The site on bacterial aspartate 1-decarboxylase posed a mixed chemical problem. Its strands presented charged and aliphatic side chains next to exposed backbone, so an antibody Fv had to pair charges, cover nonpolar surface and satisfy hydrogen bonds within one patch. All structures and outcomes described here were computed, not measured.

Target sequence: MLRAFLRSKIHRATVTHVDVEYEGSLSLDEDLMTAAGLWPFERIDVWNVSNGERFSTYIIRGEKGSRQVGVYGAAGRKVKVGDIIIIAAYAYLEDDEVEFFTPKIVLMEEGNRIGRVK

Starting Fv: VH: EVQLVESGGGLVQPGRSLRLSCAASGFTFSDYAMHWARQVPGKGLEWVSGINPNGGIKEYADSVKGRFAMSRDNAKNSLYLEMNSLRTEDTALYYCAKDLIKSIPYGFHAMDVWGQGTTVTVSS VL: DIQMTQSPSSLSASVGDRVTITCRASQSVLDYLSWYQQKPGKAPKLLINSATSLQSGVPPWFSGSGSGTDFTLTISSLQPEDFATYYCQQYLFKGDTFGQGTKVEIK

Modelled complex:
């Protein structure tokens, strides 16, 4: 039996760009993707701490070192620039994988600097 | 000038406990994360533990997790390491160190100021 | 866990030599890497943080380069006071990890 488990979370990133006219996606600074172990086109859930909205989308690779978090397309109606969000990705695990599985947690600081990877 | 002075080292038998202290001066202690590191004579450096500015977040090296407890008293500018269930492999010179970066809640960074260390010897 | 591997473990050099020391991380640590110098009987001294940023008071013949998994400390012209042991350390991931050290000795 496969069960869904949190695999990666970016905690309290700041939205830097929004454009509802672009094709829907969430663009992440490549350094954030590397730290979180996230891949282009990977499905993510997003929780907006600032307004309570929730949505799912996929990742597009952003410019390395830019500290940018861009929300595009229909999802852009659920955020504003400056909003604080949580980005979560999940893995499907067999029962024998669960005991030794540890999610990767990226704790964000002001200006989208990475504070720590747990 | 920034100074860190460790104390509390000594000779102790395996299985016993020891408490290290570090007195800090010359900077606003409560603004900075603090670290313990250690070094076996003639060997390399090993990070032991870290504590954030308000004491709410603590991290430990796997080799000491569950046995050592780090704490701080910001009113006394003091850092502590309580070492329990000591083993012979814990024998080392123990350093107190200040984090480079002023006040952020989650992060640990480079260690820009170190004390001179206090020696802990765990031997029968 | 992150493994930090320094190379070489030791080297012999003469005053004026260019010395390079490498540090390799088992996975990307971005630029979250520091270099320390330690002389016998002394506490470590921070030389470089963020892979390339020279600390105040550190001589200009020290430099750091690299990002991701591969990092280099360069001493462009070795001075008598630079014979020491050098350590790298990553601080992105929990458990802050030192390399095993590189001893620079007089030839």
């Amino acid at each position: 039996m496969l069960r869904a488990f949190l695999r990666s979370k970016i905690h309290r990133a700041t939205v830097t760009h929004v454009d509802v006219e672009y094709e829907g996606s969430l663009s992440l600074d490549e350094d954030l993707m590397t730290a979180a172990g996230l891949w282009p086109f990977e499905r993510i859930d997003v929780w907006n701490v600032s307004n309570g909205e929730r949505f799912s989308t996929y990742i597009i690779r952003g410019e390395k070192g830019s500290r940018q978090v861009g929300v595009y397309g229909a999802a852009g109606r659920k955020v504003k620039v400056g909003d604080i969000i949580i980005i979560a990705a999940y893995a499907y695990l067999e029962d024998d994988e669960v005991e030794f599985f540890t999610p990767k947690i990226v704790l964000m600081e002001e200006g989208n600097r990475i504070g720590r990877v747990k | 000038e920034v100074q860190l002075v460790e104390s509390g080292g000594g000779l102790v038998q395996p299985g016993r406990s020891l408490r290290l202290s570090c007195a800090a001066s010359g900077f606003t202690f409560s603004d900075y994360a603090m670290h313990w590191a250690r070094q076996v004579p003639g060997k390399g450096l090993e990070w032991v533990s870290g504590i954030n500015p308000n004491g709410g977040i603590k991290e430990y090296a796997d080799s000491v997790k569950g046995r050592f407890a780090m704490s701080r008293d910001n009113a006394k500018n003091s850092l502590y390491l309580e070492m329990n269930s000591l083993r012979t492999e814990d024998t080392a010179l123990y350093y107190c160190a200040k984090d480079l970066i002023k006040s952020i809640p989650y992060g640990f960074h480079a260690m820009d100021v170190w004390g001179q260390g206090t020696t802990v010897t765990v031997s029968s | 866990d992150i493994q930090m591997t320094q190379s070489p473990s030791s080297l012999s050099a003469s005053v004026g030599d260019r010395v390079t020391i490498t540090c390799r991380a088992s996975q990307s640590v971005l630029d979250y890497l520091s270099w320390y110098q330690q002389k016998p009987g002394k506490a470590p001294k921070l030389l470089i943080n963020s892979a390339t940023s020279l600390q105040s008071g550190v001589p200009p013949w020290f430099s750091g380069s690299g990002s991701g998994t591969d990092f280099t400390l360069t001493i462009s012209s070795l001075q008598p006071e630079d014979f020491a042991t050098y350590y790298c350390q990553q601080y992105l991931f929990k458990g802050d990890t030192f390399g095993q050290g590189t001893k620079v000795e007089i030839k």

Numbering is sequential along each chain. HC and LC mark the binder's heavy and light chains.

In the starting model, HC Glu59 and LC Asp96 formed salt bridges with target Arg116, while the HC CDR3 loop met target Leu107, Glu109, Arg113 and Arg116. LC Tyr32 and Leu92 hydrogen-bonded to the target backbone at Ile114 and Val117, respectively. Each mutant was built on the best design so far, the incumbent, and compared with it.

## Mutant 1

Predicted affinity following LC L92Y and D96E turned out lower. LC Leu92 had rested against target Ile114 and Val117, and LC Asp96 had paired with target Arg116. Larger side chains may have fitted poorly, but no reliable pose emerged to show how.

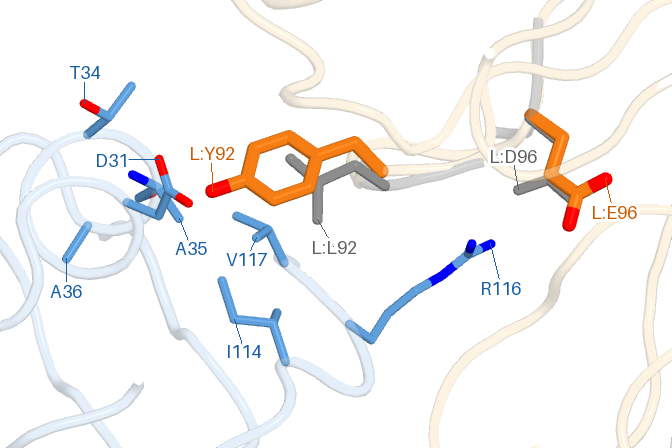
LC L92Y and D96E overlaid on the incumbent's pose near target Ile114, Arg116 and Val117, with old side chains gray, new ones orange and target residues blue. Each close-up shows one of several predicted models, with close polar atoms joined by dashes; the text counts only contacts that most of the models share.

## Mutant 2

Within the binder, HC I104P increased predicted affinity and gave a new incumbent. Isoleucine had packed against target Glu109, whereas proline only grazed it, so this contact did not explain the gain. Proline restricts the backbone and may have held the loop in a useful shape.

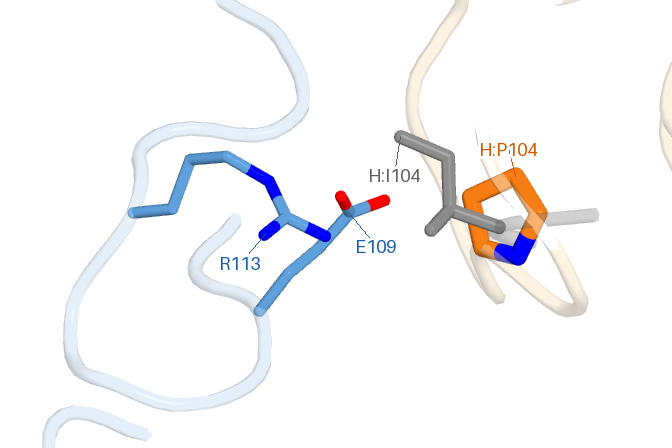
HC I104P beside target Glu109 and Arg113.

## Mutant 3

The mutant with HC F108I, LC Y91W and LC G95N was predicted to bind far worse. All three original residues had met target Arg116, through packing, a backbone hydrogen bond and a glancing touch, respectively. Reshaping the arginine's surroundings plausibly spoiled the fit, though no single substitution could be blamed.

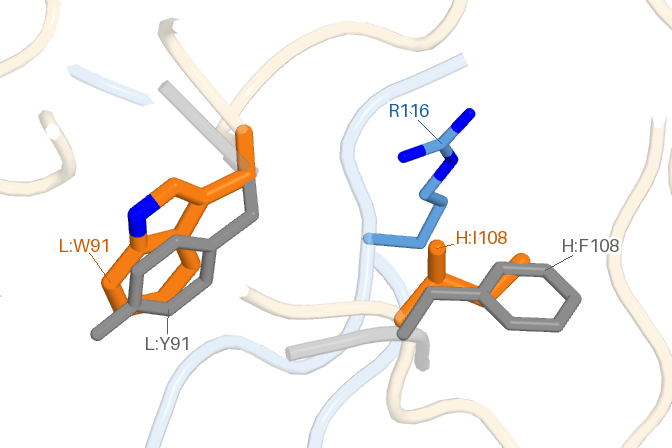
HC F108I and LC Y91W around target Arg116.

## Mutant 4

For HC Y106W with LC Y32H and G95A, the computed binding outlook was strongly negative. HC Tyr106 had lain against target His11 and Leu107, LC Tyr32 against target Arg113 and Ile114, and LC Gly95 just beside target Arg116. Resizing both rings may have disturbed that packing, but the new arrangement was uncertain.

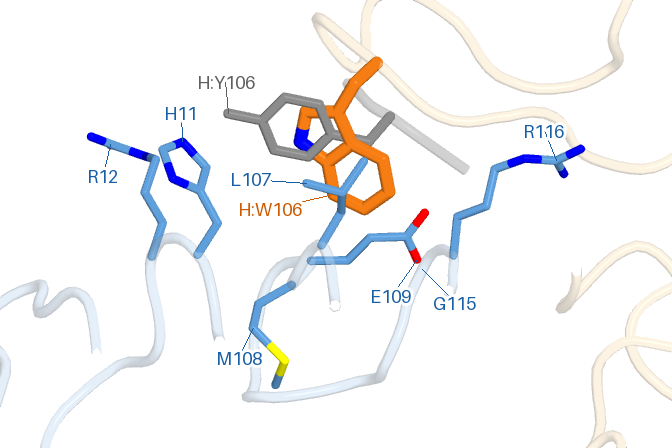
HC Y106W near target His11, Leu107 and Glu109.

## Mutant 5

Introducing HC E59W and P104H gave much looser predicted binding. Tryptophan could not reproduce the glutamate's salt bridge to target Arg116, and histidine replaced the helpful proline near target Glu109. Either loss could have mattered.

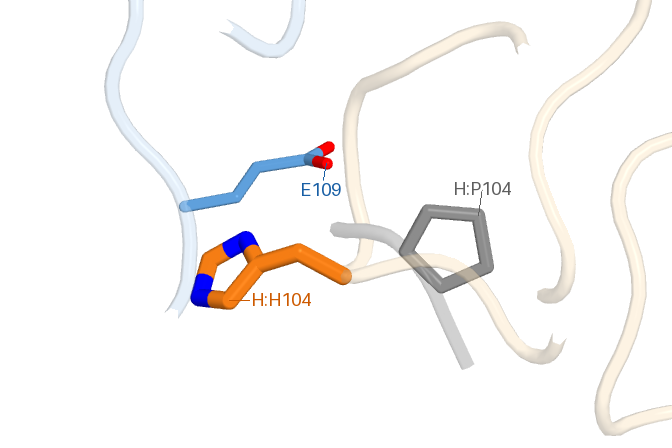
HC P104H overlaid on the incumbent's pose beside target Glu109.

## Mutant 6

Modelled affinity after HC P104R came out lower. Arginine made fuller contact with target Glu109 than proline had, but neighbouring HC Pro105 lost its own packing there. Loop shape seemed to matter more here than offering the glutamate an opposite charge.

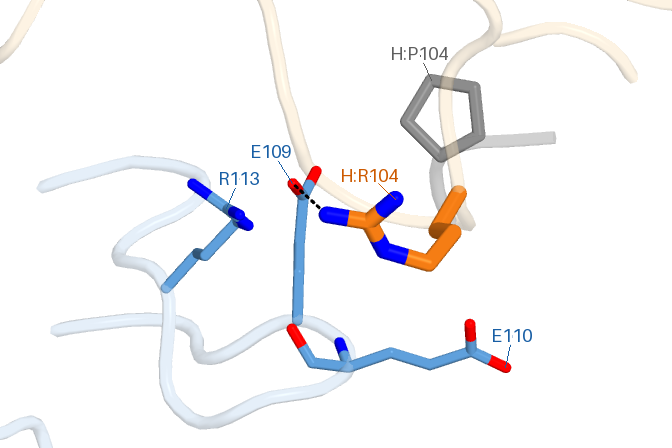
HC P104R near target Glu109, Glu110 and Arg113.

## Mutant 7

Together, HC G107I and LC K94N sharply decreased predicted affinity. Both original residues had hydrogen-bonded through their backbones, HC Gly107 to target Glu109 and LC Lys94 to target Val117. Branched isoleucine may not have tolerated glycine's geometry, although it was never tested alone.

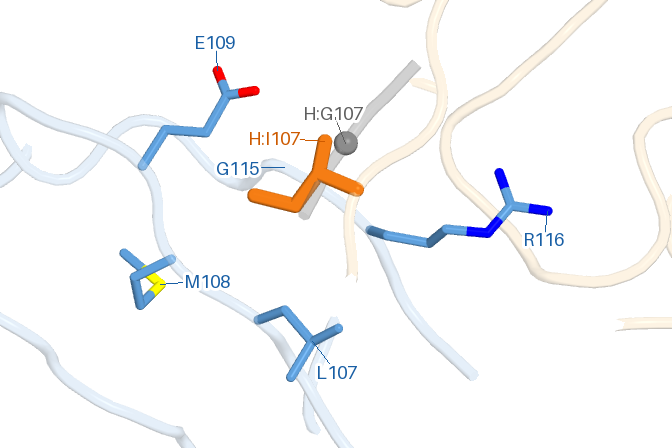
HC G107I near target Leu107, Met108 and Glu109.

## Mutant 8

The LC Y32R and F93P mutant was expected to bind far worse. LC Tyr32 had bonded to the backbone of target Ile114, and the backbone of LC Phe93 to target Arg116. Losing both rings, and imposing proline on that backbone, could have upset the fit; the model gave no dependable placement.

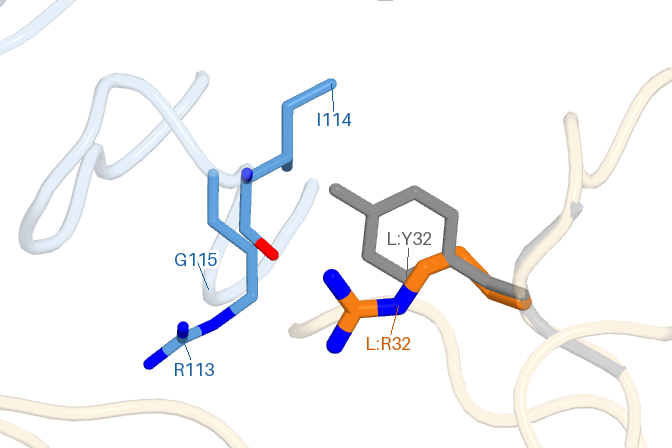
LC Y32R overlaid on the incumbent's pose near target Arg113, Ile114 and Gly115.

## Mutant 9

With HC F108K and LC F93M, the predicted outlook was much poorer. The phenylalanines had covered target Arg116 and Val117, respectively. Lysine may have repelled the arginine, while flexible methionine may have been a poor stand-in for a flat ring.

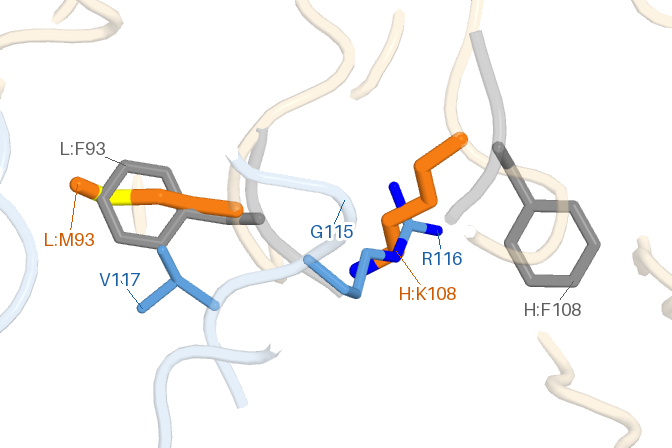
LC F93M and HC F108K overlaid on the incumbent's pose near target Arg116 and Val117.

## Mutant 10

Introducing LC L30P greatly loosened modelled binding. The leucine had leaned on Asp31 in a target helix, and the mutant could not be placed with confidence. Proline may have removed that contact or distorted the loop carrying LC Tyr32.

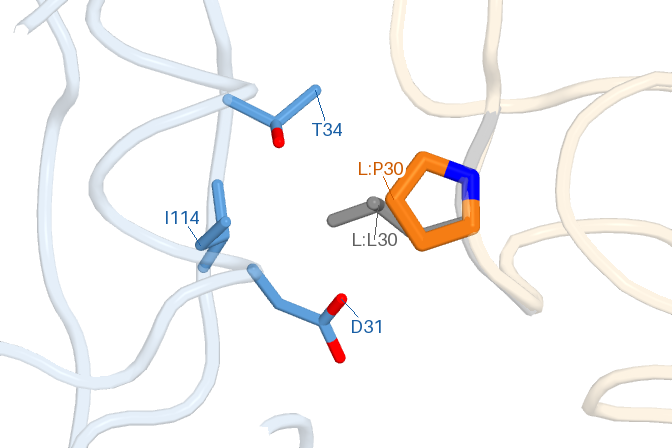
LC L30P overlaid on the incumbent's pose near target Asp31, Thr34 and Ile114.

## Mutant 11

Computed affinity following HC E59M with LC Y32W and D96R turned out far lower. Both acids that had paired with target Arg116 were gone, one replaced by a like charge. That was a plausible cause, but tryptophan also lacked the tyrosine hydroxyl suited to bonding with the backbone of target Ile114.

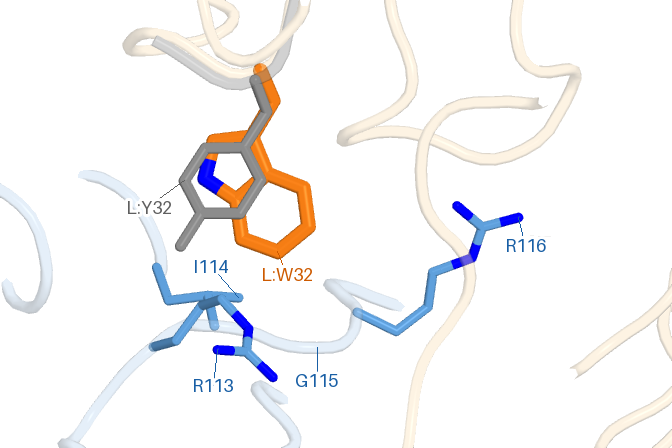
LC Y32W overlaid on the incumbent's pose near target Arg113, Ile114 and Arg116.

## Mutant 12

On its own, LC F93L greatly decreased predicted affinity. Phenylalanine had sat against target Val117, and leucine yielded no trustworthy pose. Hydrophobicity alone was apparently insufficient, suggesting that the ring's size or shape mattered.

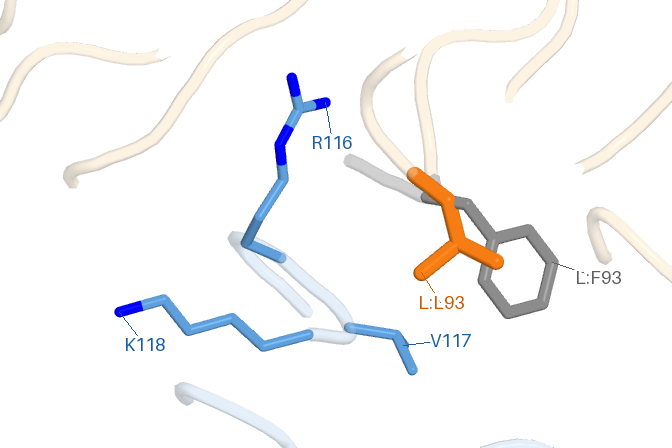
LC F93L overlaid on the incumbent's pose near target Arg116, Val117 and Lys118.

## Mutant 13

The HC E59D and P105H mutant was predicted to bind better, and became the incumbent. The shorter acid kept the salt bridge to target Arg116. HC His105 exchanged proline's packing against target Glu109 for a backbone hydrogen bond, perhaps using the amide hydrogen that proline lacks. LC Tyr91 and Phe93 lost their backbone bonds to target Arg116, so the gain came with a trade, and neither substitution could take sole credit.

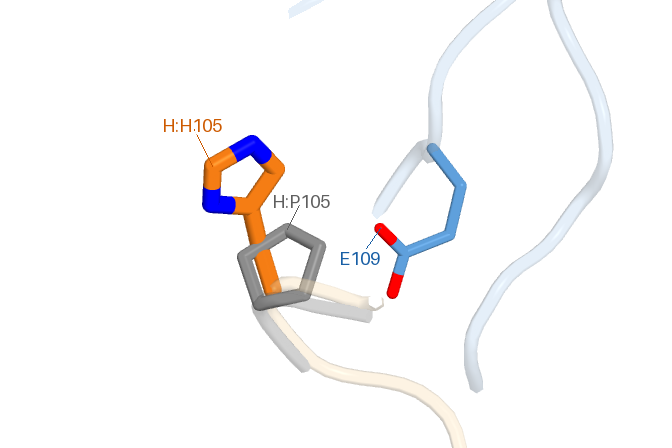
HC P105H beside target Glu109.

## Mutant 14

For HC P104D, F108L and H109S, the modelled binding outlook was far worse. HC Phe108 had packed against target Arg116, while HC Pro104 and His109 had only brushed target Glu109 and Arg113, respectively. A freer loop, an acid near the glutamate and the missing rings could each have contributed.

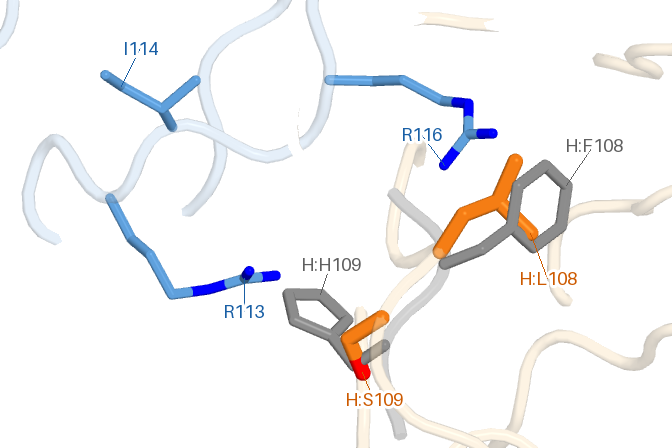
HC F108L and H109S near target Arg113, Ile114 and Arg116.

## Mutant 15

Introducing HC D59Q with LC L92A and F93L gave much looser predicted binding. Glutamine removed a charge paired with target Arg116, and alanine cut back the side chain covering target Ile114 and Val117. Since LC F93L had been very costly alone, the share of the other two was unclear.

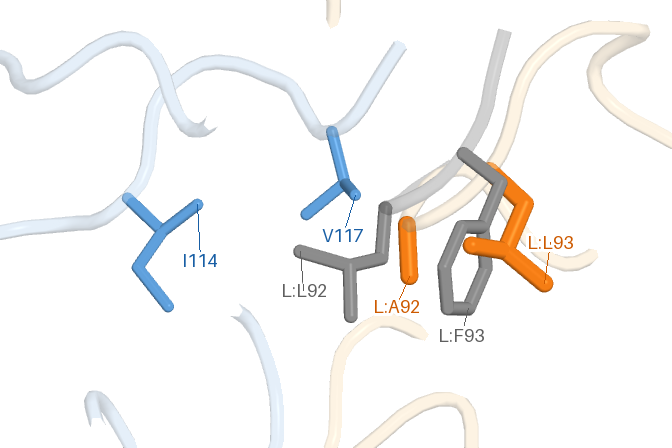
LC L92A and F93L overlaid on the incumbent's pose near target Ile114 and Val117.

## Mutant 16

Predicted affinity after LC Y32R alone came out far lower. Tyrosine had both packed against target Ile114 and hydrogen-bonded to its backbone. Flexible arginine probably could not do both jobs, and may have been repelled by nearby target Arg113.

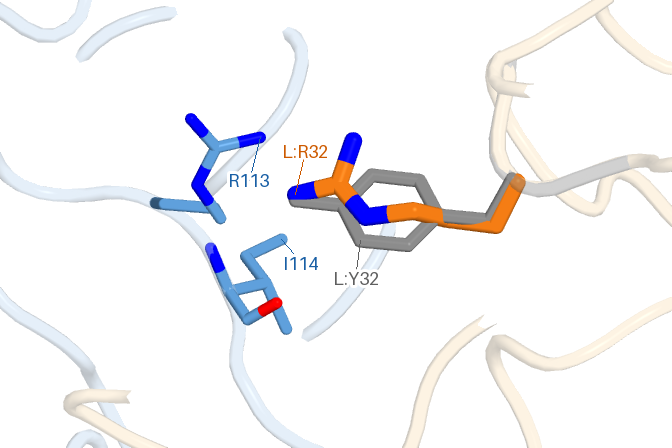
LC Y32R overlaid on the incumbent's pose beside target Arg113 and Ile114.

## Mutant 17

Together, HC D59E, HC L100D and LC Y91H increased predicted affinity and were kept. The restored glutamate retained the salt bridge to target Arg116, and LC His91 bonded to that arginine through its backbone, where tyrosine had hardly reached it. Neither HC Leu100 nor Asp100 made steady target contact, so any effect there was presumably indirect.

Elsewhere, HC Ile101, HC Tyr106 and LC Leu30 gained packing against target Arg113, Glu109 and Thr34, respectively, while LC Lys94 lost its backbone bond to target Val117. The loops appeared to have resettled, with no one substitution isolated as the cause.

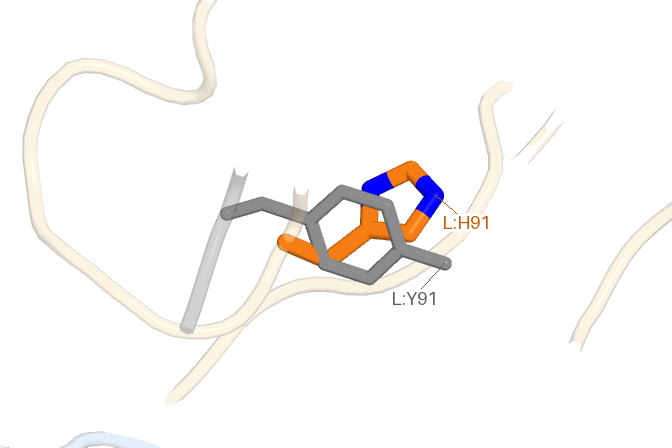
Close-up of LC Y91H.

## What the predictions favored

Mutant 17 was the best design overall, carrying HC L100D, I104P and P105H with LC Y91H. It was predicted to bind far better than the starting Fv, though confidence in its interface was only moderate.

Final Fv: VH: EVQLVESGGGLVQPGRSLRLSCAASGFTFSDYAMHWARQVPGKGLEWVSGINPNGGIKEYADSVKGRFAMSRDNAKNSLYLEMNSLRTEDTALYYCAKDDIKSPHYGFHAMDVWGQGTTVTVSS VL: DIQMTQSPSSLSASVGDRVTITCRASQSVLDYLSWYQQKPGKAPKLLINSATSLQSGVPPWFSGSGSGTDFTLTISSLQPEDFATYYCQQHLFKGDTFGQGTKVEIK

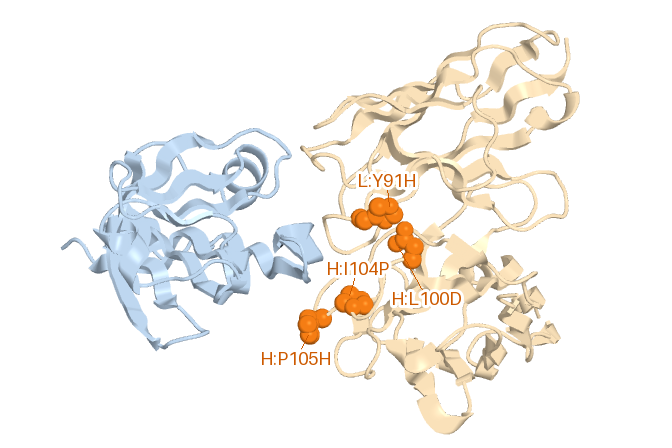
The whole final complex, with the target pale blue, the binder pale orange and side chains that differ from the start as orange spheres.

The predictions favored acids around target Arg116: aspartate at LC 96 and either glutamate or aspartate at HC 59. Near target Glu109, they favored HC Pro104 followed by backbone hydrogen bonds from HC His105, Tyr106 and Gly107, with the tyrosine ring covering target His11 and Leu107. Target Ile114 and Val117 were best served by LC Tyr32, Leu92 and Phe93, and the target helix by LC Leu30.

The clearest things to avoid, each tested alone, were proline at LC 30, arginine at LC 32 or HC 104, and leucine at LC 93. Combined substitutions also argued, less directly, against removing the acids or replacing HC Gly107 or Phe108.